The starting design is an 85-residue minibinder directed at the epsilon subunit of F0F1 ATP synthase from Aeriscardovia sp.

Target sequence: MAAKTFDVTVASREKPLWQGKASQVQVPALGGGLAFLPGHASSFVLLSKGDLKINGEKDLAFSIEGGFASFEKNQMVIAVDSGEEEELKPKKA

Starting design: MSLEERIRRRVAEMLKKRARRIKELADENPGDEVYIPFSVPVGFYDDSNPEIFNGVWVSKEEIKKSSDEDILFLILRKARKREEQ

In silico complex, binder last:
């Protein structure tokens, strides 16, 4: 059985950062971290400074200065105040 | 070329949709302020203990003066300032 995914769009106020499919997105929500999975209920979330982590066909992360995320109809749109894609480094120790 | 435009449009649509919901809440609620919660569906409200739901109070005047995009970033700035304190 193929793993479920949902569409994810990430953009800053000035430029797109990434678009693709994910099986999980972890956001640095104000008040605490949240994870979004396929079929998650419609949600609108404000984001703090932190790491936005995306897992799916590939794993990636963005260092963001804040933003907001909207999940609706199995699609996620993330608008960040500013952000840079970063290379994920697995913990070696 | 069109990928960048699609991304911008999708983000703009989301921002506009959410800002309209916030303006509707301001029109529907009594008083001079409206509570905008984080981490819950837009429009959820619990005035018995607002500290249980992460969120910020925003004045209706600020909401009405702001463009759709500006409203969301105004709320974000208030929320970030609260969390930094």
């Amino acid at each position: 059985m193929a793993a479920k995914t949902f569409d994810v769009t990430v953009a800053s106020r000035e430029k797109p950062l990434w678009q693709g499919k994910a099986s999980q997105v972890q956001v640095p929500a104000l008040g605490g971290g949240l994870a979004f999975l396929p079929g998650h209920a419609s949600s609108f979330v404000l984001l703090s400074k932190g790491d936005l982590k995306i897992n799916g066909e590939k794993d990636l992360a963005f260092s963001i200065e804040g933003g907001f995320a909207s999940f609706e109809k199995n699609q996620m749109v993330i608008a960040v105040d500013s952000g840079e894609e970063e290379e994920l480094k697995p913990k070696k120790a | 070329m069109s990928l960048e435009e699609r991304i911008r449009r999708r983000v703009a649509e989301m921002l506009k949709k959410r800002a309209r919901r916030i303006k509707e809440l301001a029109d529907e609620n009594p008083g001079d302020e409206v509570y905008i919660p984080f981490s819950v569906p837009v429009g959820f409200y619990d005035d018995s203990n607002p500290e249980i739901f992460n969120g910020v109070w925003v004045s209706k005047e600020e909401i009405k003066k702001s463009s759709d995009e500006d409203i969301l970033f105004l709320i974000l700035r208030k929320a970030r300032k609260r969390e930094e304190q």

The binder's first helix lies across the target's strands, with Ile7, Val11 and Met14 covering target Thr9, Ala11 and Val77. Its fourth helix gathers Leu72, Phe73 and Leu76 around target Phe68, while a loop brings Phe38 against target Leu30 and Leu46. All structures and outcomes here are computational predictions, with no experimental measurement behind them. Each mutant is built on and compared with the baseline, the best design so far.

## Mutant 1

R10K+K17E+R18S+E83Q underperforms the starting design in silico. In the baseline, binder Arg10 and Arg18 hydrogen-bond to target Gln75 and Ser70, and binder Lys17 forms a salt bridge with target Glu72. Reversing that lysine's charge may introduce repulsion, but the mutant cannot be placed reliably on the target and no edit is isolated.

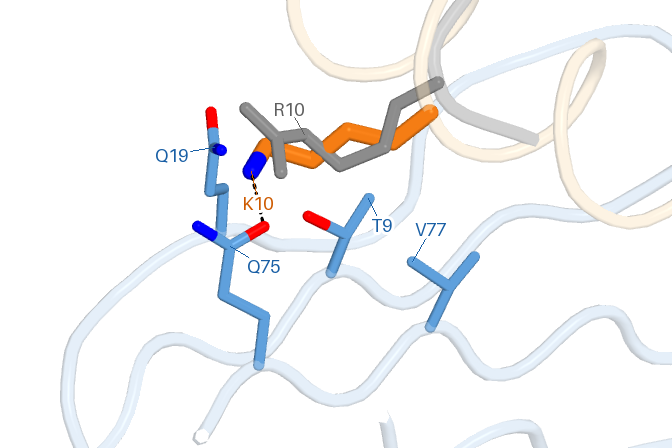
Binder R10K near target Thr9, Gln75 and Val77, with the old side chain gray, the new one orange and target residues blue. Each close-up shows one of several predicted models, with close polar atoms joined by dashes; the description keeps to bonds found in a majority of the models.

## Mutant 2

With I7V+L15R+L76T+E83Q, the design underperforms, and its modelled position is uncertain. The edits shorten binder Ile7, which rested on target Pro16, and Leu76, which covered target Gly66 to Phe68. They also put a charge near Phe68, so poorer nonpolar packing is a plausible cause.

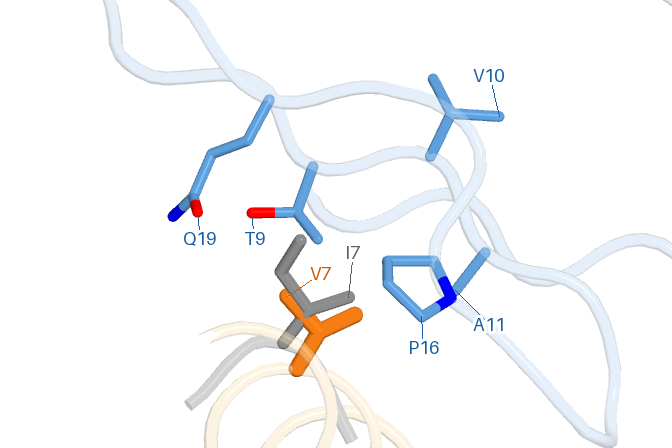
Binder I7V beside target Thr9, Pro16 and Gln19.

## Mutant 3

R8S performs about as well as the baseline and is not kept. Serine gives up the first helix's hydrogen bond to the backbone of target Glu14. Among other shifts, binder Phe38 gains a backbone hydrogen bond with target Leu46, so losses and gains may cancel.

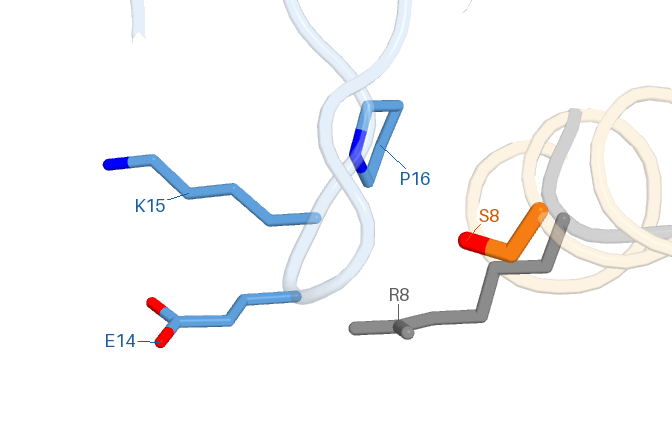
Binder R8S beside target Glu14, Lys15 and Pro16.

## Mutant 4

A79F leaves predicted performance essentially unchanged. From the fourth helix, phenylalanine reaches target Leu30 and Leu46, which alanine only grazed. However, binder Arg18 and Glu83 lose their hydrogen bonds to target Ser70 and Gly31, perhaps offsetting the added packing.

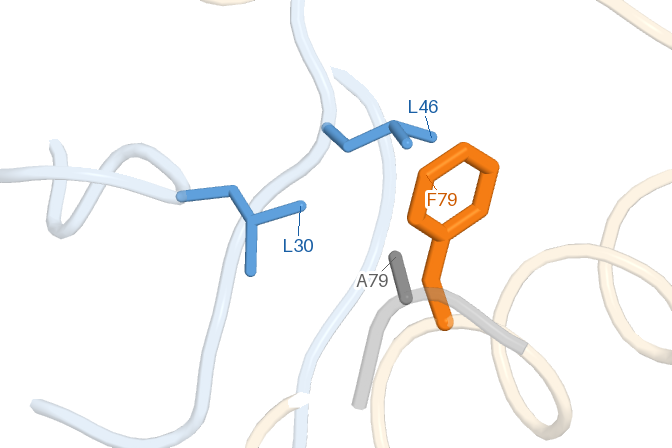
Binder A79F with target Leu30 and Leu46.

## Mutant 5

The combination E4D+L15M+F38I+F73S underperforms in silico. It removes the binder rings that lay against target Leu30 and Leu46 (Phe38) and against target Arg13, Phe68 and Asp81 (Phe73). Losing these broad surfaces probably matters, although there is no dependable model of the complex to confirm it.

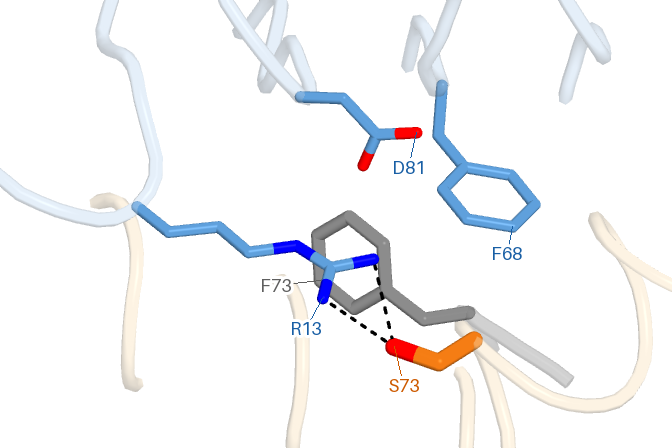
Binder F73S with target Arg13, Phe68 and Asp81.

## Mutant 6

A79L comes out level with the baseline, which is still the starting design. Like phenylalanine, leucine meets target Leu30 and Leu46 while the same hydrogen bonds disappear elsewhere. Neither larger hydrophobic side chain brings a net predicted benefit here.

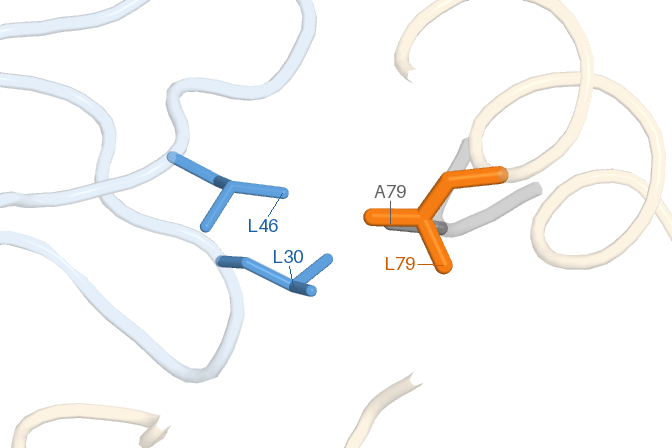
Binder A79L with target Leu30 and Leu46.

## Mutant 7

I7P outperforms the starting design in silico and becomes the baseline. Proline touches target Thr9, Pro16 and Gln19, just as isoleucine did. Elsewhere, binder Arg8 and Met14 settle against target Glu14 and Phe44, and binder Phe38 trades packing for a backbone hydrogen bond with target Leu46, while binder Glu4 and Val11 lose some contact. The contacts do not readily explain the gain: proline usually strains a helix, and some of the same shifts accompanied the neutral R8S.

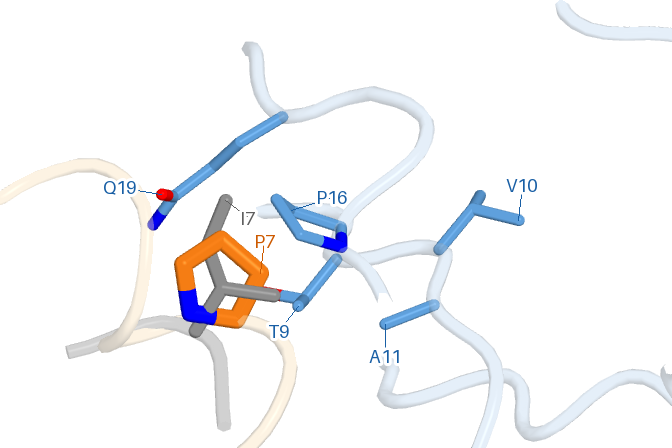
Binder I7P beside target Thr9, Pro16 and Gln19.

## Mutant 8

F38Y+D46N+F73W+R80L outperforms the baseline computationally, and all four edits are carried forward. Binder Trp73 keeps phenylalanine's partners and extends to target Gly67 and Val80, suggesting that the larger ring fills this site better. Binder Leu80 exchanges arginine's hydrogen bond to the backbone of target Glu65 for packing against target Leu30 and Ser48. In the binder loop, Tyr38 behaves like its predecessor and Asn46 makes no lasting contact. The fourth-helix edits are the likelier contributors, though neither is tested alone.

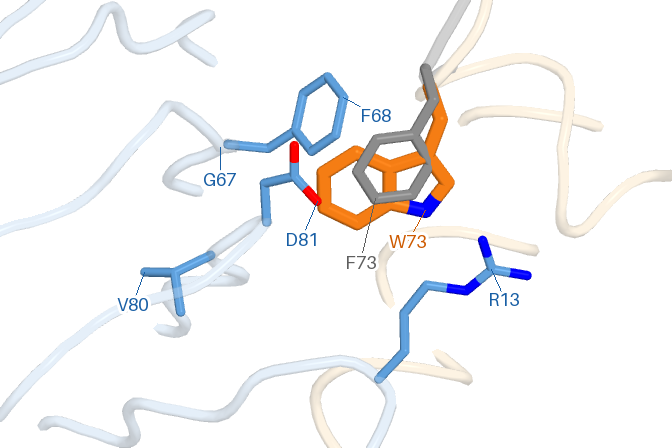
Binder F73W among target Arg13, Gly67, Phe68, Val80 and Asp81.

## Mutant 9

P7Y+V11Y+L15V+V40A underperforms the new baseline. Although binder Tyr7 reaches target Trp18, Tyr11 loses target Val77, and the shorter Val15 withdraws from target Phe68 and Ala79. The backbone hydrogen bond between binder position 40 and target Phe44 also disappears. Binder Arg8 loses much of its contact with the target loop, hinting that the bulky tyrosines displace the first helix.

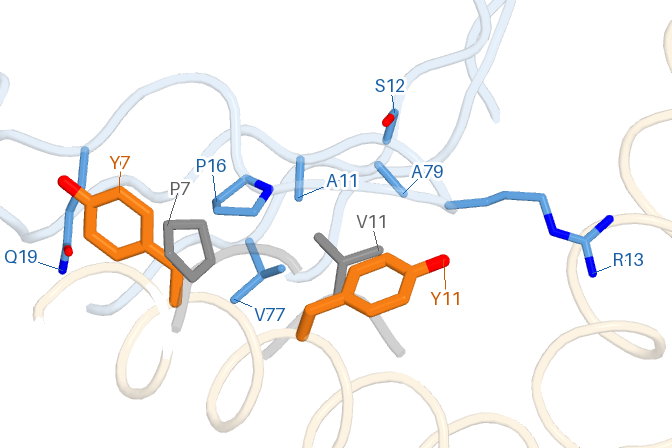
Binder P7Y+V11Y near target Ala11, Pro16, Gln19, Val77 and Ala79.

## Mutant 10

On its own, R10K makes no appreciable difference. Lysine stays against target Thr9 but lacks arginine's hydrogen bond to it and its contact with target Val77. Those interactions appear dispensable in this baseline, which nevertheless retains Arg10.

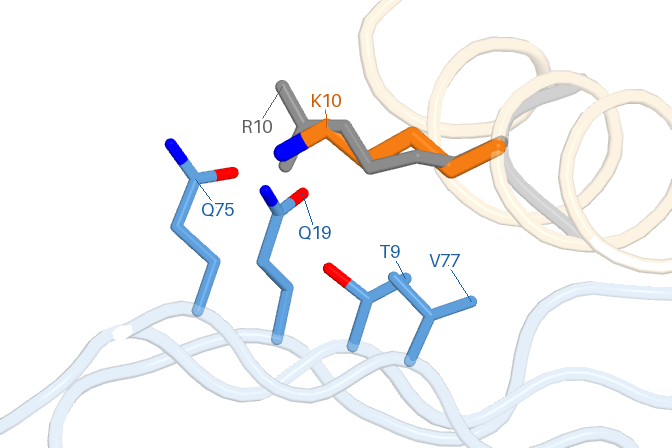
Binder R10K near target Thr9, Gln19, Gln75 and Val77.

## Mutant 11

R18I roughly matches the baseline. Isoleucine leans on target Phe44 as arginine did, suggesting that this contact needs no positive charge. Binder Val42 loses its backbone pairing with target Ser42 at no evident cost.

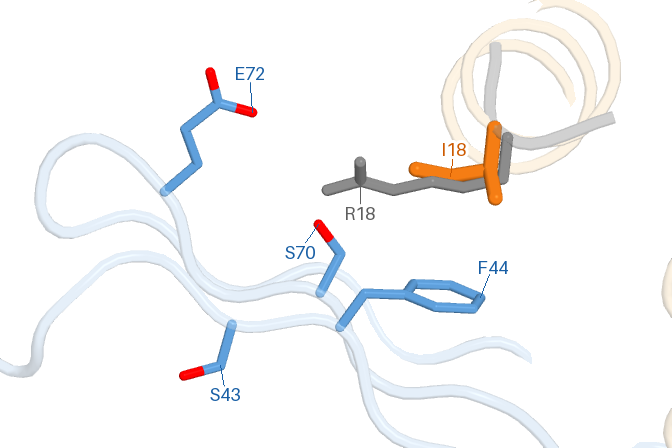
Binder R18I near target Phe44, Ser70 and Glu72.

## Mutant 12

R8A+R18K+Y38L+W73T underperforms by a wide margin in silico, yielding no trustworthy arrangement of the complex. Threonine is too small to replace binder Trp73 around target Phe68, and the ring of binder Tyr38 is removed from target Leu30. Since binder positions 8 and 18 have tolerated single edits, the aromatic losses are the stronger suspects.

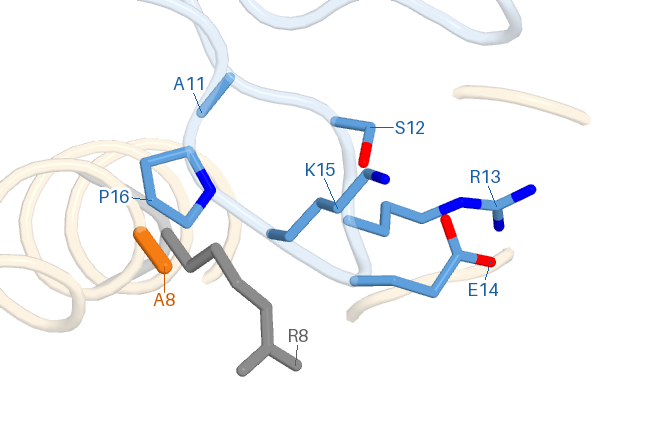
Binder R8A beside target Arg13, Glu14, Lys15 and Pro16.

## Mutant 13

With R18N, predicted performance holds steady. Even the short, polar asparagine maintains contact with target Phe44, further suggesting that this binder position is permissive.

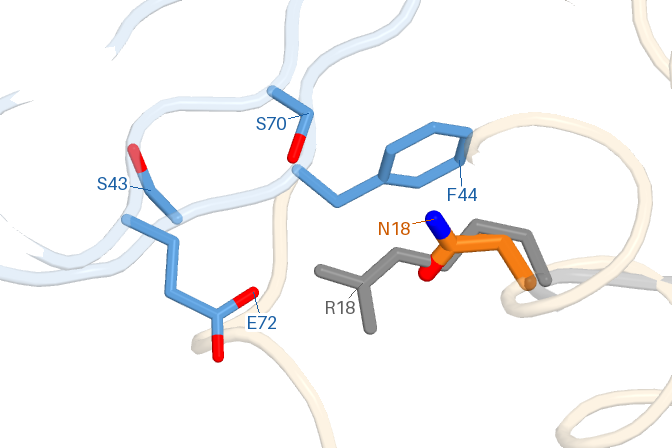
Binder R18N near target Phe44, Ser70 and Glu72.

## Mutant 14

R18Y is on a par with the baseline, so arginine stays. Tyrosine lies against target Phe44 and adds a hydrogen bond to target Glu72, while binder Glu4 leaves target Pro16. The new bond may earn little because both partners could otherwise bond with water.

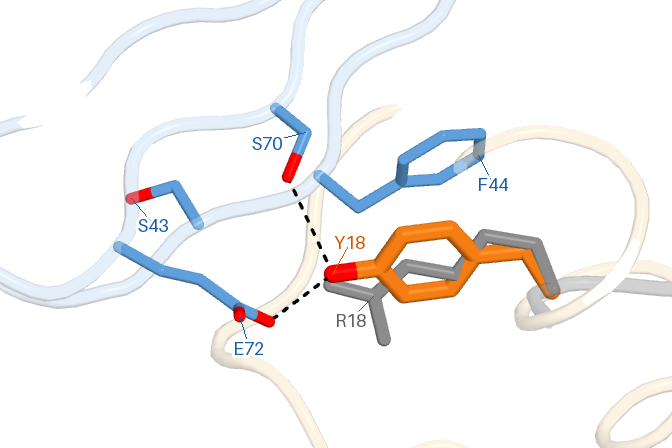
Binder R18Y near target Phe44, Ser70 and Glu72.

## Mutant 15

V11I+L72I+A79Q+E83Q underperforms severely, and the prediction settles on no reliable placement. In the baseline, binder Val11 fits against target Ala11, Val77 and Ala79, and binder Leu72 against target Phe44 and Phe68. Extra bulk or altered branching could spoil these fits, while binder Gln79 brings a polar group near target leucines. Every mutant carrying E83Q has underperformed, but that edit never appears alone.

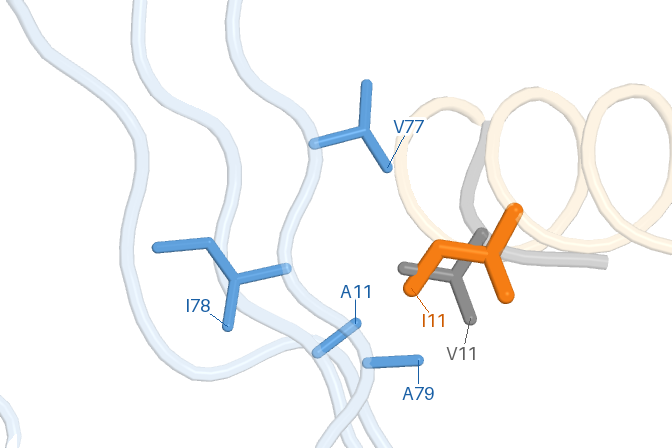
Binder V11I with target Ala11, Val77, Ile78 and Ala79.

## Mutant 16

P7I+R8L+L15T+G43L outperforms the baseline in silico and is adopted. The restored binder Ile7 reaches target Gln19, and binder Leu8 lies along target Glu14 to Pro16 without arginine's hydrogen bonds. Binder Thr15 keeps target Phe68 but loses target Ala79. In the binder loop, Leu43 meets target Leu34 where glycine had no stable partner, and Ser39 and Pro41 gain contact with target Val45 and Ser43. Broader loop packing may outweigh the lost bonds, though the credit cannot be assigned to one edit.

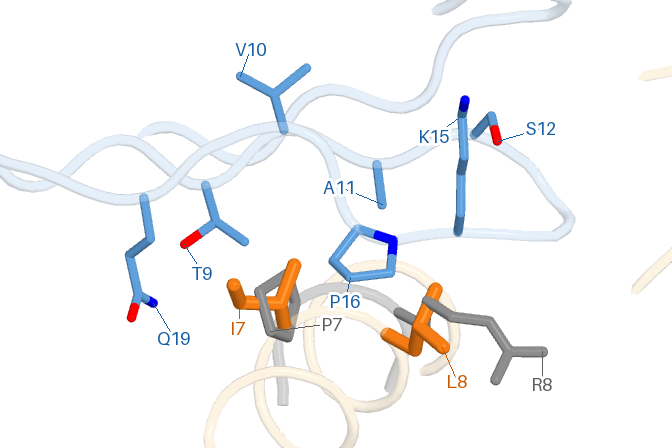
Binder P7I+R8L near target Thr9, Lys15, Pro16 and Gln19.

## The final design and the target's preferences

Mutant 16 is the best design overall and far outperforms the start in silico. It carries R8L+L15T+F38Y+G43L+D46N+F73W+R80L, with position 7 back to isoleucine.

Final design: MSLEERILRRVAEMTKKRARRIKELADENPGDEVYIPYSVPVLFYNDSNPEIFNGVWVSKEEIKKSSDEDILWLILRKALKREEQ

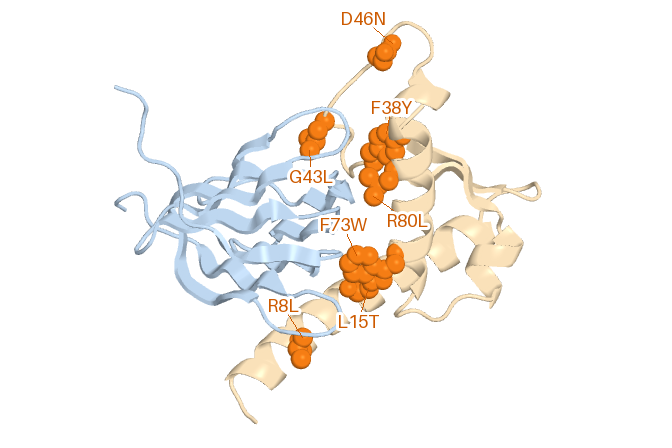
The final complex, with the target pale blue, the binder pale orange and side chains that differ from the start as orange spheres.

The predictions favor a largely nonpolar interface built from two helices and a loop. On the binder's first helix, they favor moderately sized side chains at positions 7, 8, 11 and 14, covering target Thr9, Ala11, Pro16 and Val77. On the fourth, they favor a large aromatic at 73 and leucines at 72, 76 and 80, on and around target Phe68 and out to Ser48. In the loop, the best design has an aromatic at 38 against target Leu30, leucine at 43 against target Leu34, and backbone hydrogen bonds from positions 38 and 40 to target Leu46 and Phe44.

Binder position 18 accepts varied chemistry, position 10 accepts lysine, and hydrophobic bulk at 79 brings no computed gain. The predictions disfavor stripping the rings from 38 and 73, crowding 7 and 11 with tyrosines, reversing the charge at 17, and reshaping the leucines at 72 and 76, although each of these cautions rests on mutants with several edits.